# A minibinder on the surface of a Burkholderiaceae hydrolase

The surface covered by this 88-residue minibinder ran from an exposed strand of a Burkholderiaceae hydrolase, across a glycine-bearing stretch, to a helix with both aliphatic and polar side chains.

Target sequence: MSDRQVLFVDYDGVLHRGGAYRTKRGIISSDPSRIRLFEYAEILAAILAPYPGLELVLSTSWVKALGFNRARDVLPVAELRAKVVGATYHSKFDDAQFWGGIGRGVQVLRYVNRHRLVHWLALDDMNDGFDDELGRLVRCDSDKGLGDPNVQEILKAALHTQFGEMR

Starting binder: KKKKKIGGDGEEYEPIDDDSNRELNAIAGRKFVEKMLKNGEKLPALLLKIILKAAKKAMKKLDKKEKKKYKKVYKRLYKKYLRVKKEE

Here is the predicted structure of the unmutated complex.
């Protein structure tokens, strides 16, 4: 049993609109002229400000693609980077070529089970492998991400429900 | 194969999140379940049930040969689920 406060956070379709692509020159958004990578990271940091003890666990494919340290360090907001304590992908326990085959929800729930988490939420644009009845997924539309005011309000309410009594 | 984006310079870009190829993901899912079963990972009945549902959905996207491989793995997973559920 754990008193940790954990938010699982995806990058693509959450902290910026749409996906991201590797190029010879670096990582770009799906539309570099209109979409800035991590354009909503400041919004997330502001929403999380009332929860100083909250931990972030990266549930993003960027960890598999870049490694944990690099995936953490590309977050542009220092307050968010400081909250990152781990990731759902771990190279010691997970095979990179099989990871995508188990679905996001299963990836998250394995971490929850391994660490005996009680108070947690997931912020993601994918729902594969999440059980709707658990009520732990705050889902983004990939084309809007966390920039959607409705999703921001749902996240604030969910955070209060899961973590508000532990502040 | 993988769904790629063509850049303004004509270069193919590889997506970081590679969950778009459902046939390859279904094969990867089988191999993941095989490894999980081999390693004896302790999972609660609820999570095993969720994995079973995902596996059944993934099998629908496979050709006959790959579907047969996944059915063998599914049977092993289902047996583990029943054992864990009985013990809970």
């Amino acid at each position: 049993m754990s008193d940790r406060q954990v938010l699982f956070v995806d990058y693509d379709g959450v902290l910026h609109r749409g996906g991201a692509y590797r190029t010879k020159r670096g990582i770009i958004s799906s539309d570099p002229s209109r979409i800035r990578l991590f354009e909503y990271a400041e919004i997330l940091a502001a929403i999380l400000a009332p929860y100083p003890g909250l931990e972030l666990v990266l549930s993003t494919s960027w960890v598999k693609a870049l490694g944990f340290n690099r995936a953490r360090d590309v977050l542009p907001v220092a307050e968010l980077r400081a909250k990152v304590v781990g990731a759902t992908y771990h190279s010691k326990f997970d095979d990179a070529q099989f990871w995508g085959g188990i679905g996001r929800g299963v990836q998250v729930l394995r971490y929850v089970n391994r660490h005996r988490l009680v108070h947690w939420l997931a912020l993601d644009d994918m729902n594969d492998g999440f059980d709707d009845e658990l009520g732990r997924l705050v889902r983004c539309d990939s084309d809007k991400g966390l920039g959607d005011p409705n999703v921001q309000e749902i996240l604030k309410a969910a955070l209060h429900t899961q973590f508000g009594e532990m502040r | 194969k993988k769904k790629k984006k063509i850049g303004g310079d004509g270069e193919e870009y590889e997506p970081i999140d590679d969950d778009s190829n459902r046939e390859l993901n279904a094969i990867a899912g089988r191999k993941f379940v095989e490894k999980m079963l081999k390693n004896g990972e302790k999972l609660p009945a609820l999570l095993l049930k969720i994995i079973l549902k995902a596996a059944k959905k993934a099998m629908k996207k496979l050709d006959k040969k790959e579907k047969k491989k996944y059915k063998k793995v599914y049977k092993r997973l289902y047996k583990k689920y029943l054992r864990v559920k009985k013990e809970e």

All structures and outcomes here were computed rather than measured, and may be mistaken.

A binder strand and the following loop paired with the target backbone at Ala20 and Arg22, while two binder helices and their connecting loop covered target Phe98, Ile102, Val106, Leu109 and Arg110. Each mutant was made from, and compared with, the best design so far, called the reference.

## 1. Position 28

The first substitution was alanine 28 to leucine, in the binder's first helix, where the alanine rested against target Phe98. The mutant was predicted to bind far more weakly, and the starting design remained the reference. It could not be placed reliably on the target, so its contacts were unknown. A space suited to a methyl group may have been too tight for leucine.

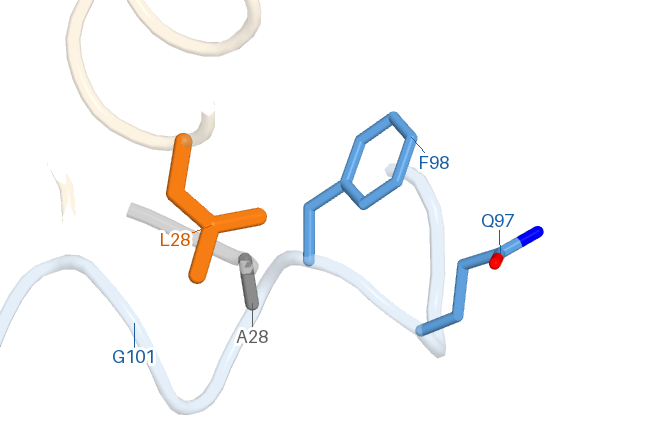
Alanine 28 to leucine, overlaid on the earlier pose near target Gln97, Phe98 and Gly101, with the old side chain gray, the new one orange and target residues blue. Here and below, any dashes link polar atoms that lie close in one sampled model; the text follows the consensus of the predictions, so the two can differ.

## 2. Positions 17, 24 and 25

This mutant combined aspartate 17 to lysine, leucine 24 to glutamate and asparagine 25 to arginine. From a binder loop, Asp17 hydrogen-bonded to target Ser61 and formed a salt bridge with target Arg104, but lay near the target's acidic Asp10 and Asp12. In the first helix, Leu24 had no lasting contact and Asn25 grazed target Gly100 and Gly101.

The modelled interaction got stronger, and all three substitutions were carried forward. Lys17 paired with target Asp125, while the contacts at 24 and 25 were unchanged. Relief of charge repulsion may have helped, although this mutant could not apportion the credit.

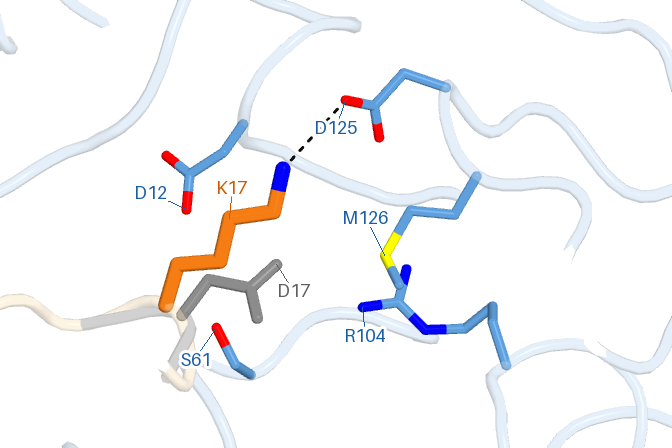
Aspartate 17 to lysine among target Asp12, Ser61, Arg104 and Asp125.

## 3. Position 25

Changing binder arginine 25 to asparagine restored the original residue where the arginine had brushed target Gly100 and Gly101. Predicted binding weakened, so arginine stayed. Asparagine made the same glancing contacts. The arginine therefore seemed to contribute to the preceding gain, for reasons the contacts did not reveal.

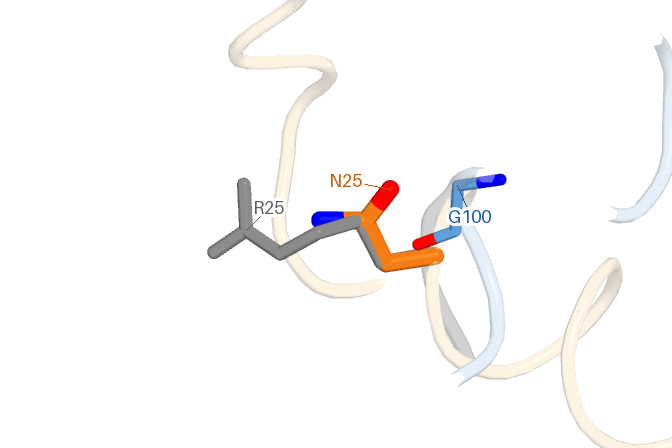
Arginine 25 to asparagine beside target Gly100.

## 4. Position 29

Glycine 29 to asparagine added a side chain where the first helix only just reached target Gly101. This mutant was predicted to bind more tightly and became the reference. Asn29 settled against Gly101 and hydrogen-bonded to its backbone. Glycine leaves its main chain accessible, which probably made this part of the target a good partner for a short amide.

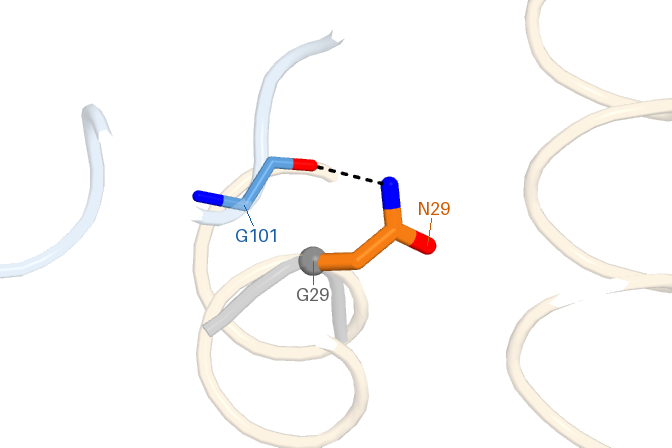
Glycine 29 to asparagine beside target Gly101.

## 5. Positions 31, 44 and 50

Lysine 31 to tyrosine, proline 44 to glutamate and isoleucine 50 to arginine came together. Lys31 lay against target Phe98, Pro44 in the connecting loop against target Asn113, and Ile50 in the second helix against target Gly129 and Asp131. The modelled interaction became much weaker, and none was kept.

Tyr31 still met Phe98, but Glu44 scarcely reached Asn113. Arg50 contacted target Leu109 and formed salt bridges with target Asp132 and Glu133. Elsewhere, binder Lys35, Lys42 and Leu47 lost contacts with target Asp95, Asn113 and Val106, respectively. The new ion pairs apparently could not offset the other changes.

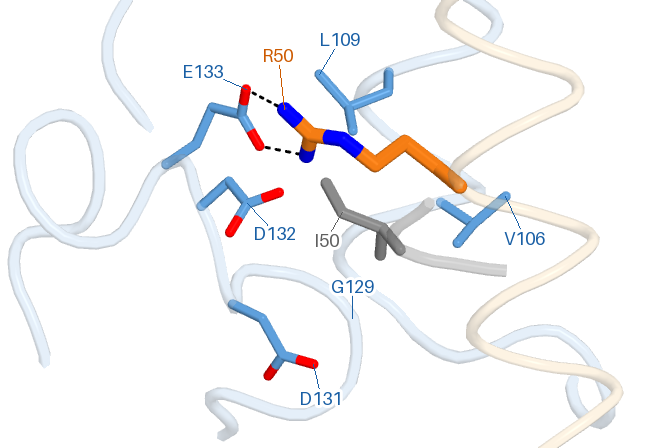
Isoleucine 50 to arginine near target Leu109, Gly129, Asp131, Asp132 and Glu133.

## 6. Position 31

Lysine 31 to isoleucine altered only the first-helix lysine that leaned on target Phe98. A large loss in predicted affinity followed, and lysine was retained. Ile31 still touched the ring, so the contacts offered no clear explanation. A long, flexible, positively charged side chain may suit this aromatic neighbour better than isoleucine or the earlier tyrosine.

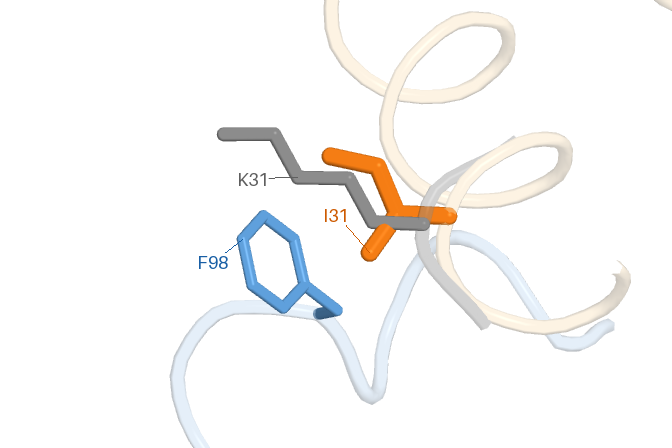
Lysine 31 to isoleucine beside target Phe98.

## 7. Position 32

Phenylalanine 32 to tyrosine added a hydroxyl to a first-helix ring nestled against target Ile102, Val106 and Arg110. The mutant was predicted to bind much more weakly and was set aside. Tyr32 kept Ile102 and Arg110, even hydrogen-bonding to the latter, but lost Val106. Accommodating the hydroxyl probably drew the ring out of its nonpolar seat.

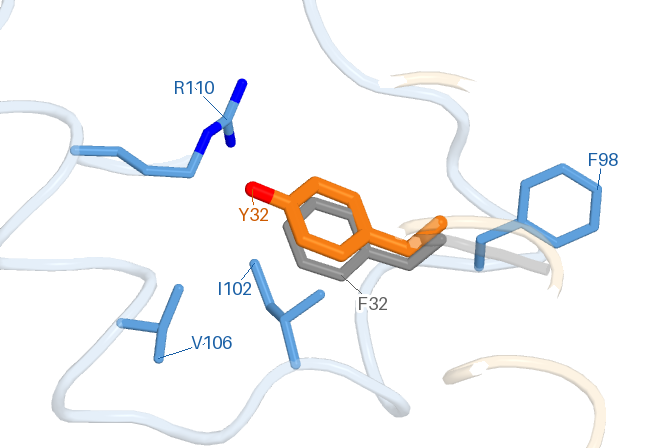
Phenylalanine 32 to tyrosine among target Phe98, Ile102, Val106 and Arg110.

## 8. Position 29

Asparagine 29 to leucine exchanged the amide bonded to target Gly101 for a nonpolar group of similar size. The modelled interaction got far weaker, leaving the reference unchanged. Leu29 lay against target Ile102 instead. The likely costs were the missing hydrogen bond and the awkward fit of a branched hydrocarbon beside polar backbone.

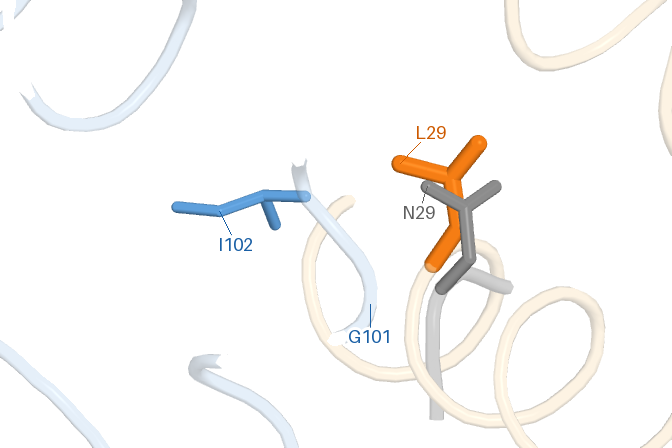
Asparagine 29 to leucine near target Gly101 and Ile102.

## 9. Positions 41, 42 and 47

The substitutions were glutamate 41 to tryptophan, lysine 42 to tyrosine and leucine 47 to tryptophan. In the connecting loop, Glu41 formed a salt bridge with target Arg110 and the Lys42 backbone bonded to target Asn113. Leu47, in the second helix, covered target Val106, Leu109 and Arg110.

Predicted binding was far weaker, and the mutant was dropped. No dependable bound arrangement emerged. Crowding by the aromatic rings and loss of the ion pair were both plausible causes.

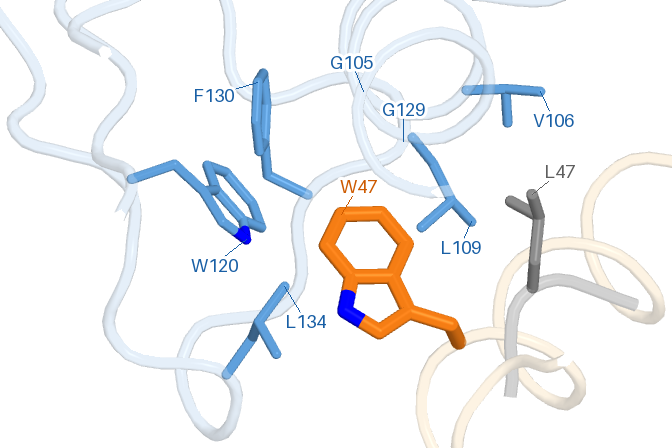
Leucine 47 to tryptophan with target Val106, Leu109, Trp120 and Phe130.

## 10. Positions 17, 18 and 50

Lysine 17 to aspartate accompanied aspartate 18 to leucine and isoleucine 50 to phenylalanine. In this reference, Lys17 only skimmed target Ser61, Asp125 and Met126. Binder Asp18 grazed target Gly100, and Ile50 rested on target Gly129 and Asp131. The combination was predicted to bind far more weakly and went no further.

Asp17 lay against Ser61, Leu18 found no lasting partner, and Phe50 met target Leu109, Asp131 and Leu134. Returning a negative charge to an acidic neighbourhood could have hurt, as could the extra bulk at 50, but neither was tested alone.

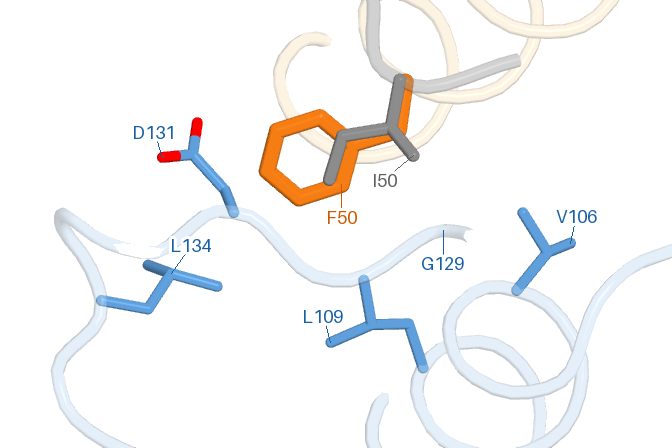
Isoleucine 50 to phenylalanine near target Leu109, Gly129, Asp131 and Leu134.

## 11. Position 29

Asparagine 29 to alanine shortened the side chain that bonded to the backbone of target Gly101. The modelled interaction weakened, and asparagine was kept. Ala29 still touched Gly101 but lacked the hydrogen bond. With glycine, leucine and alanine all inferior, that bond was the likeliest source of asparagine's advantage, and alanine's small size may explain why it cost less than leucine.

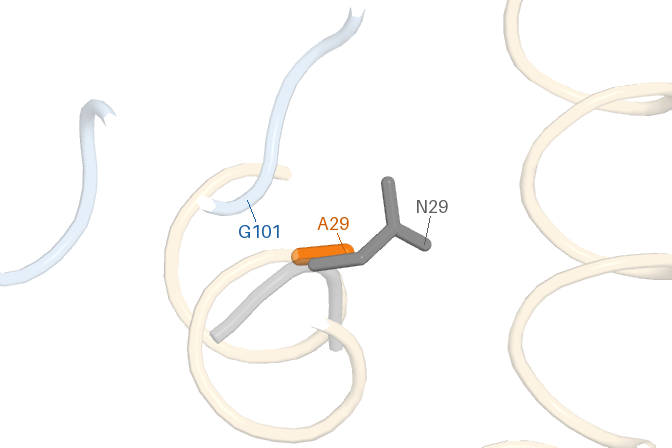
Asparagine 29 to alanine beside target Gly101.

## 12. Positions 11, 14 and 17

This mutant carried glutamate 11 to serine, glutamate 14 to tryptophan and lysine 17 to glycine. On the binder's pairing strand, Glu11 brushed target Thr23, Lys24 and Arg25, and Glu14 shared a backbone hydrogen bond with target Arg22. Lys17 lightly touched target Ser61, Asp125 and Met126.

Predicted binding was about the same, so the reference stood. Ser11 had no persistent contact, Trp14 preserved the backbone bond, and Gly17 grazed Ser61. Strands pair through main-chain atoms, which probably explained the tolerance at 14.

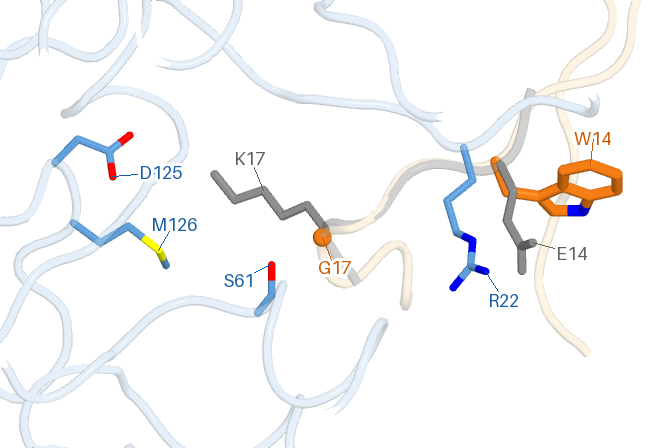
Glutamate 14 to tryptophan and lysine 17 to glycine, with target Arg22, Ser61, Asp125 and Met126.

## 13. Positions 12, 14 and 17

Glutamate 12 to lysine joined glutamate 14 to aspartate and lysine 17 to methionine. Strand residue Glu12 skimmed target Arg22 and Thr23, while Glu14 and Lys17 had the contacts just described. The modelled interaction was essentially unchanged, and the substitutions were not adopted.

Lys12 remained peripheral, Asp14 added a salt bridge to its backbone bond with Arg22, and Met17 brushed target Gly19, Ala20, Tyr21 and Ser61. Since mutants with glycine or methionine at 17 both held level, avoiding a negative charge there may have mattered more than supplying a positive one.

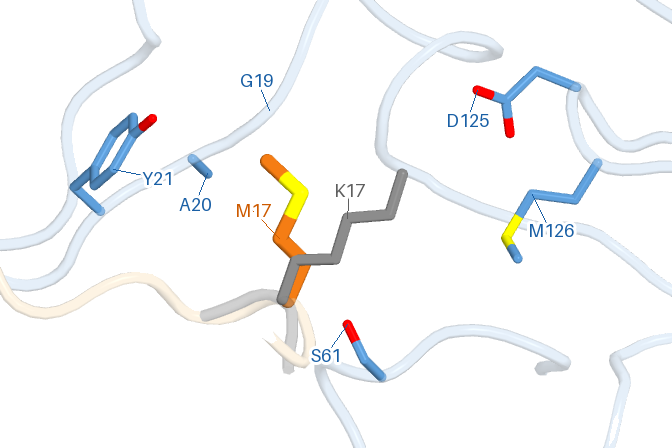
Lysine 17 to methionine near target Gly19, Ala20, Tyr21 and Ser61.

## 14. Position 20

Serine 20 to leucine changed a binder loop residue that had no sustained contact with the target. The mutant was predicted to bind more tightly and replaced the reference. Leu20 lay against target Gly100, and binder Arg25 now hydrogen-bonded to that glycine's backbone. The leucine probably covered open surface and may also have helped position the arginine.

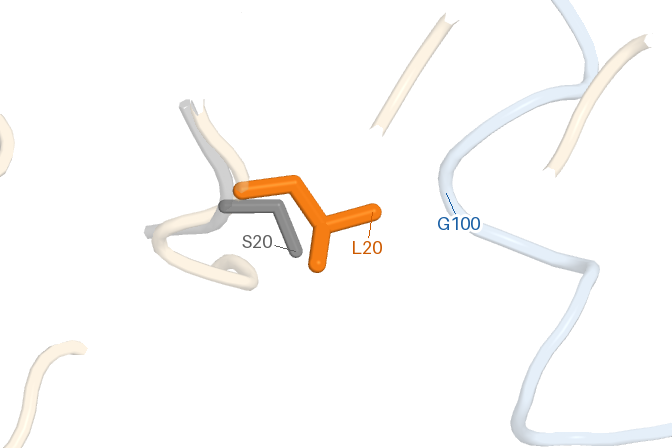
Serine 20 to leucine beside target Gly100.

## 15. Position 41

Glutamate 41 to leucine replaced the loop carboxylate paired with target Arg110. The modelled interaction got much weaker, and glutamate stayed. Leu41 found no stable partner. Binder Asp9, Ala28 and Lys42 also lost contacts with target Arg25, Phe98 and Asn113, respectively, although binder Asp18 gained a salt bridge with target Lys64. Such scattered changes suggested that the original ion pair helped orient the whole binder.

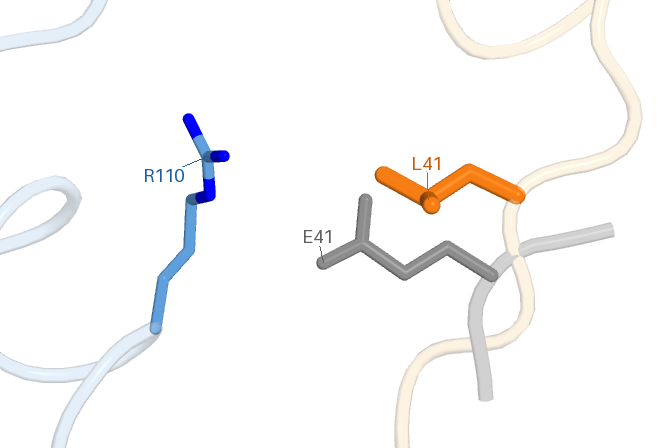
Glutamate 41 to leucine beside target Arg110.

## 16. Position 53

Lysine 53 to glycine removed a second-helix side chain with no regular target contact. Predicted affinity hardly moved, and the reference was retained. Gly53 likewise made no lasting contact, consistent with a position that contributed little to recognition.

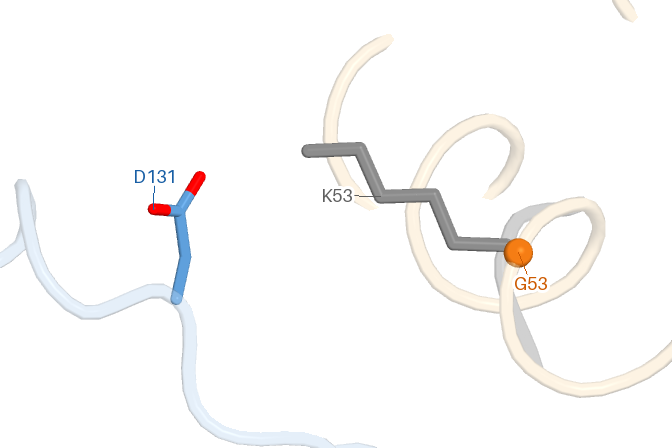
Lysine 53 to glycine, shown with target Asp131.

## The resulting design

Mutant 14 was the best overall and was predicted to bind far more tightly than the starting design. It carried aspartate 17 to lysine, serine 20 to leucine, leucine 24 to glutamate, asparagine 25 to arginine and glycine 29 to asparagine.

Final binder: KKKKKIGGDGEEYEPIKDDLNREERAIANRKFVEKMLKNGEKLPALLLKIILKAAKKAMKKLDKKEKKKYKKVYKRLYKKYLRVKKEE

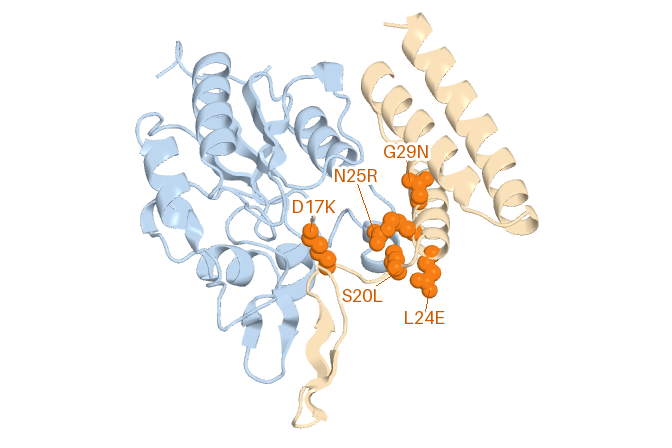
The whole final complex, with the target pale blue, the binder pale orange and side chains that differ from the start as orange spheres.

## What this target wants from a binder

Around target Gly100 and Gly101, the predictions favored side chains that complement exposed backbone: leucine at binder position 20 for packing, with arginine at 25 and asparagine at 29 for hydrogen bonding. They also favored a small alanine at 28 and a flexible lysine at 31 against target Phe98, phenylalanine at 32 on target Ile102 and Val106, and glutamate at 41 opposite target Arg110.

The best design kept aliphatic residues at 47, 50 and 51, and used binder Tyr13, Pro15 and Ile16 to cover the target strand, though none of these was varied alone. Positions 11, 12, 14 and 53 appeared tolerant, and 17 seemed to accept neutral or positive residues.

The predictions argued against bulk at 28, a nonpolar residue at 29, isoleucine at 31, a ring hydroxyl at 32 and loss of the acid at 41. Less certainly, they disfavored an acid at 17 and larger residues at 47 and 50. New polar contacts accompanied gains when the nonpolar interface stayed in place, but did not rescue mutants that had disturbed it.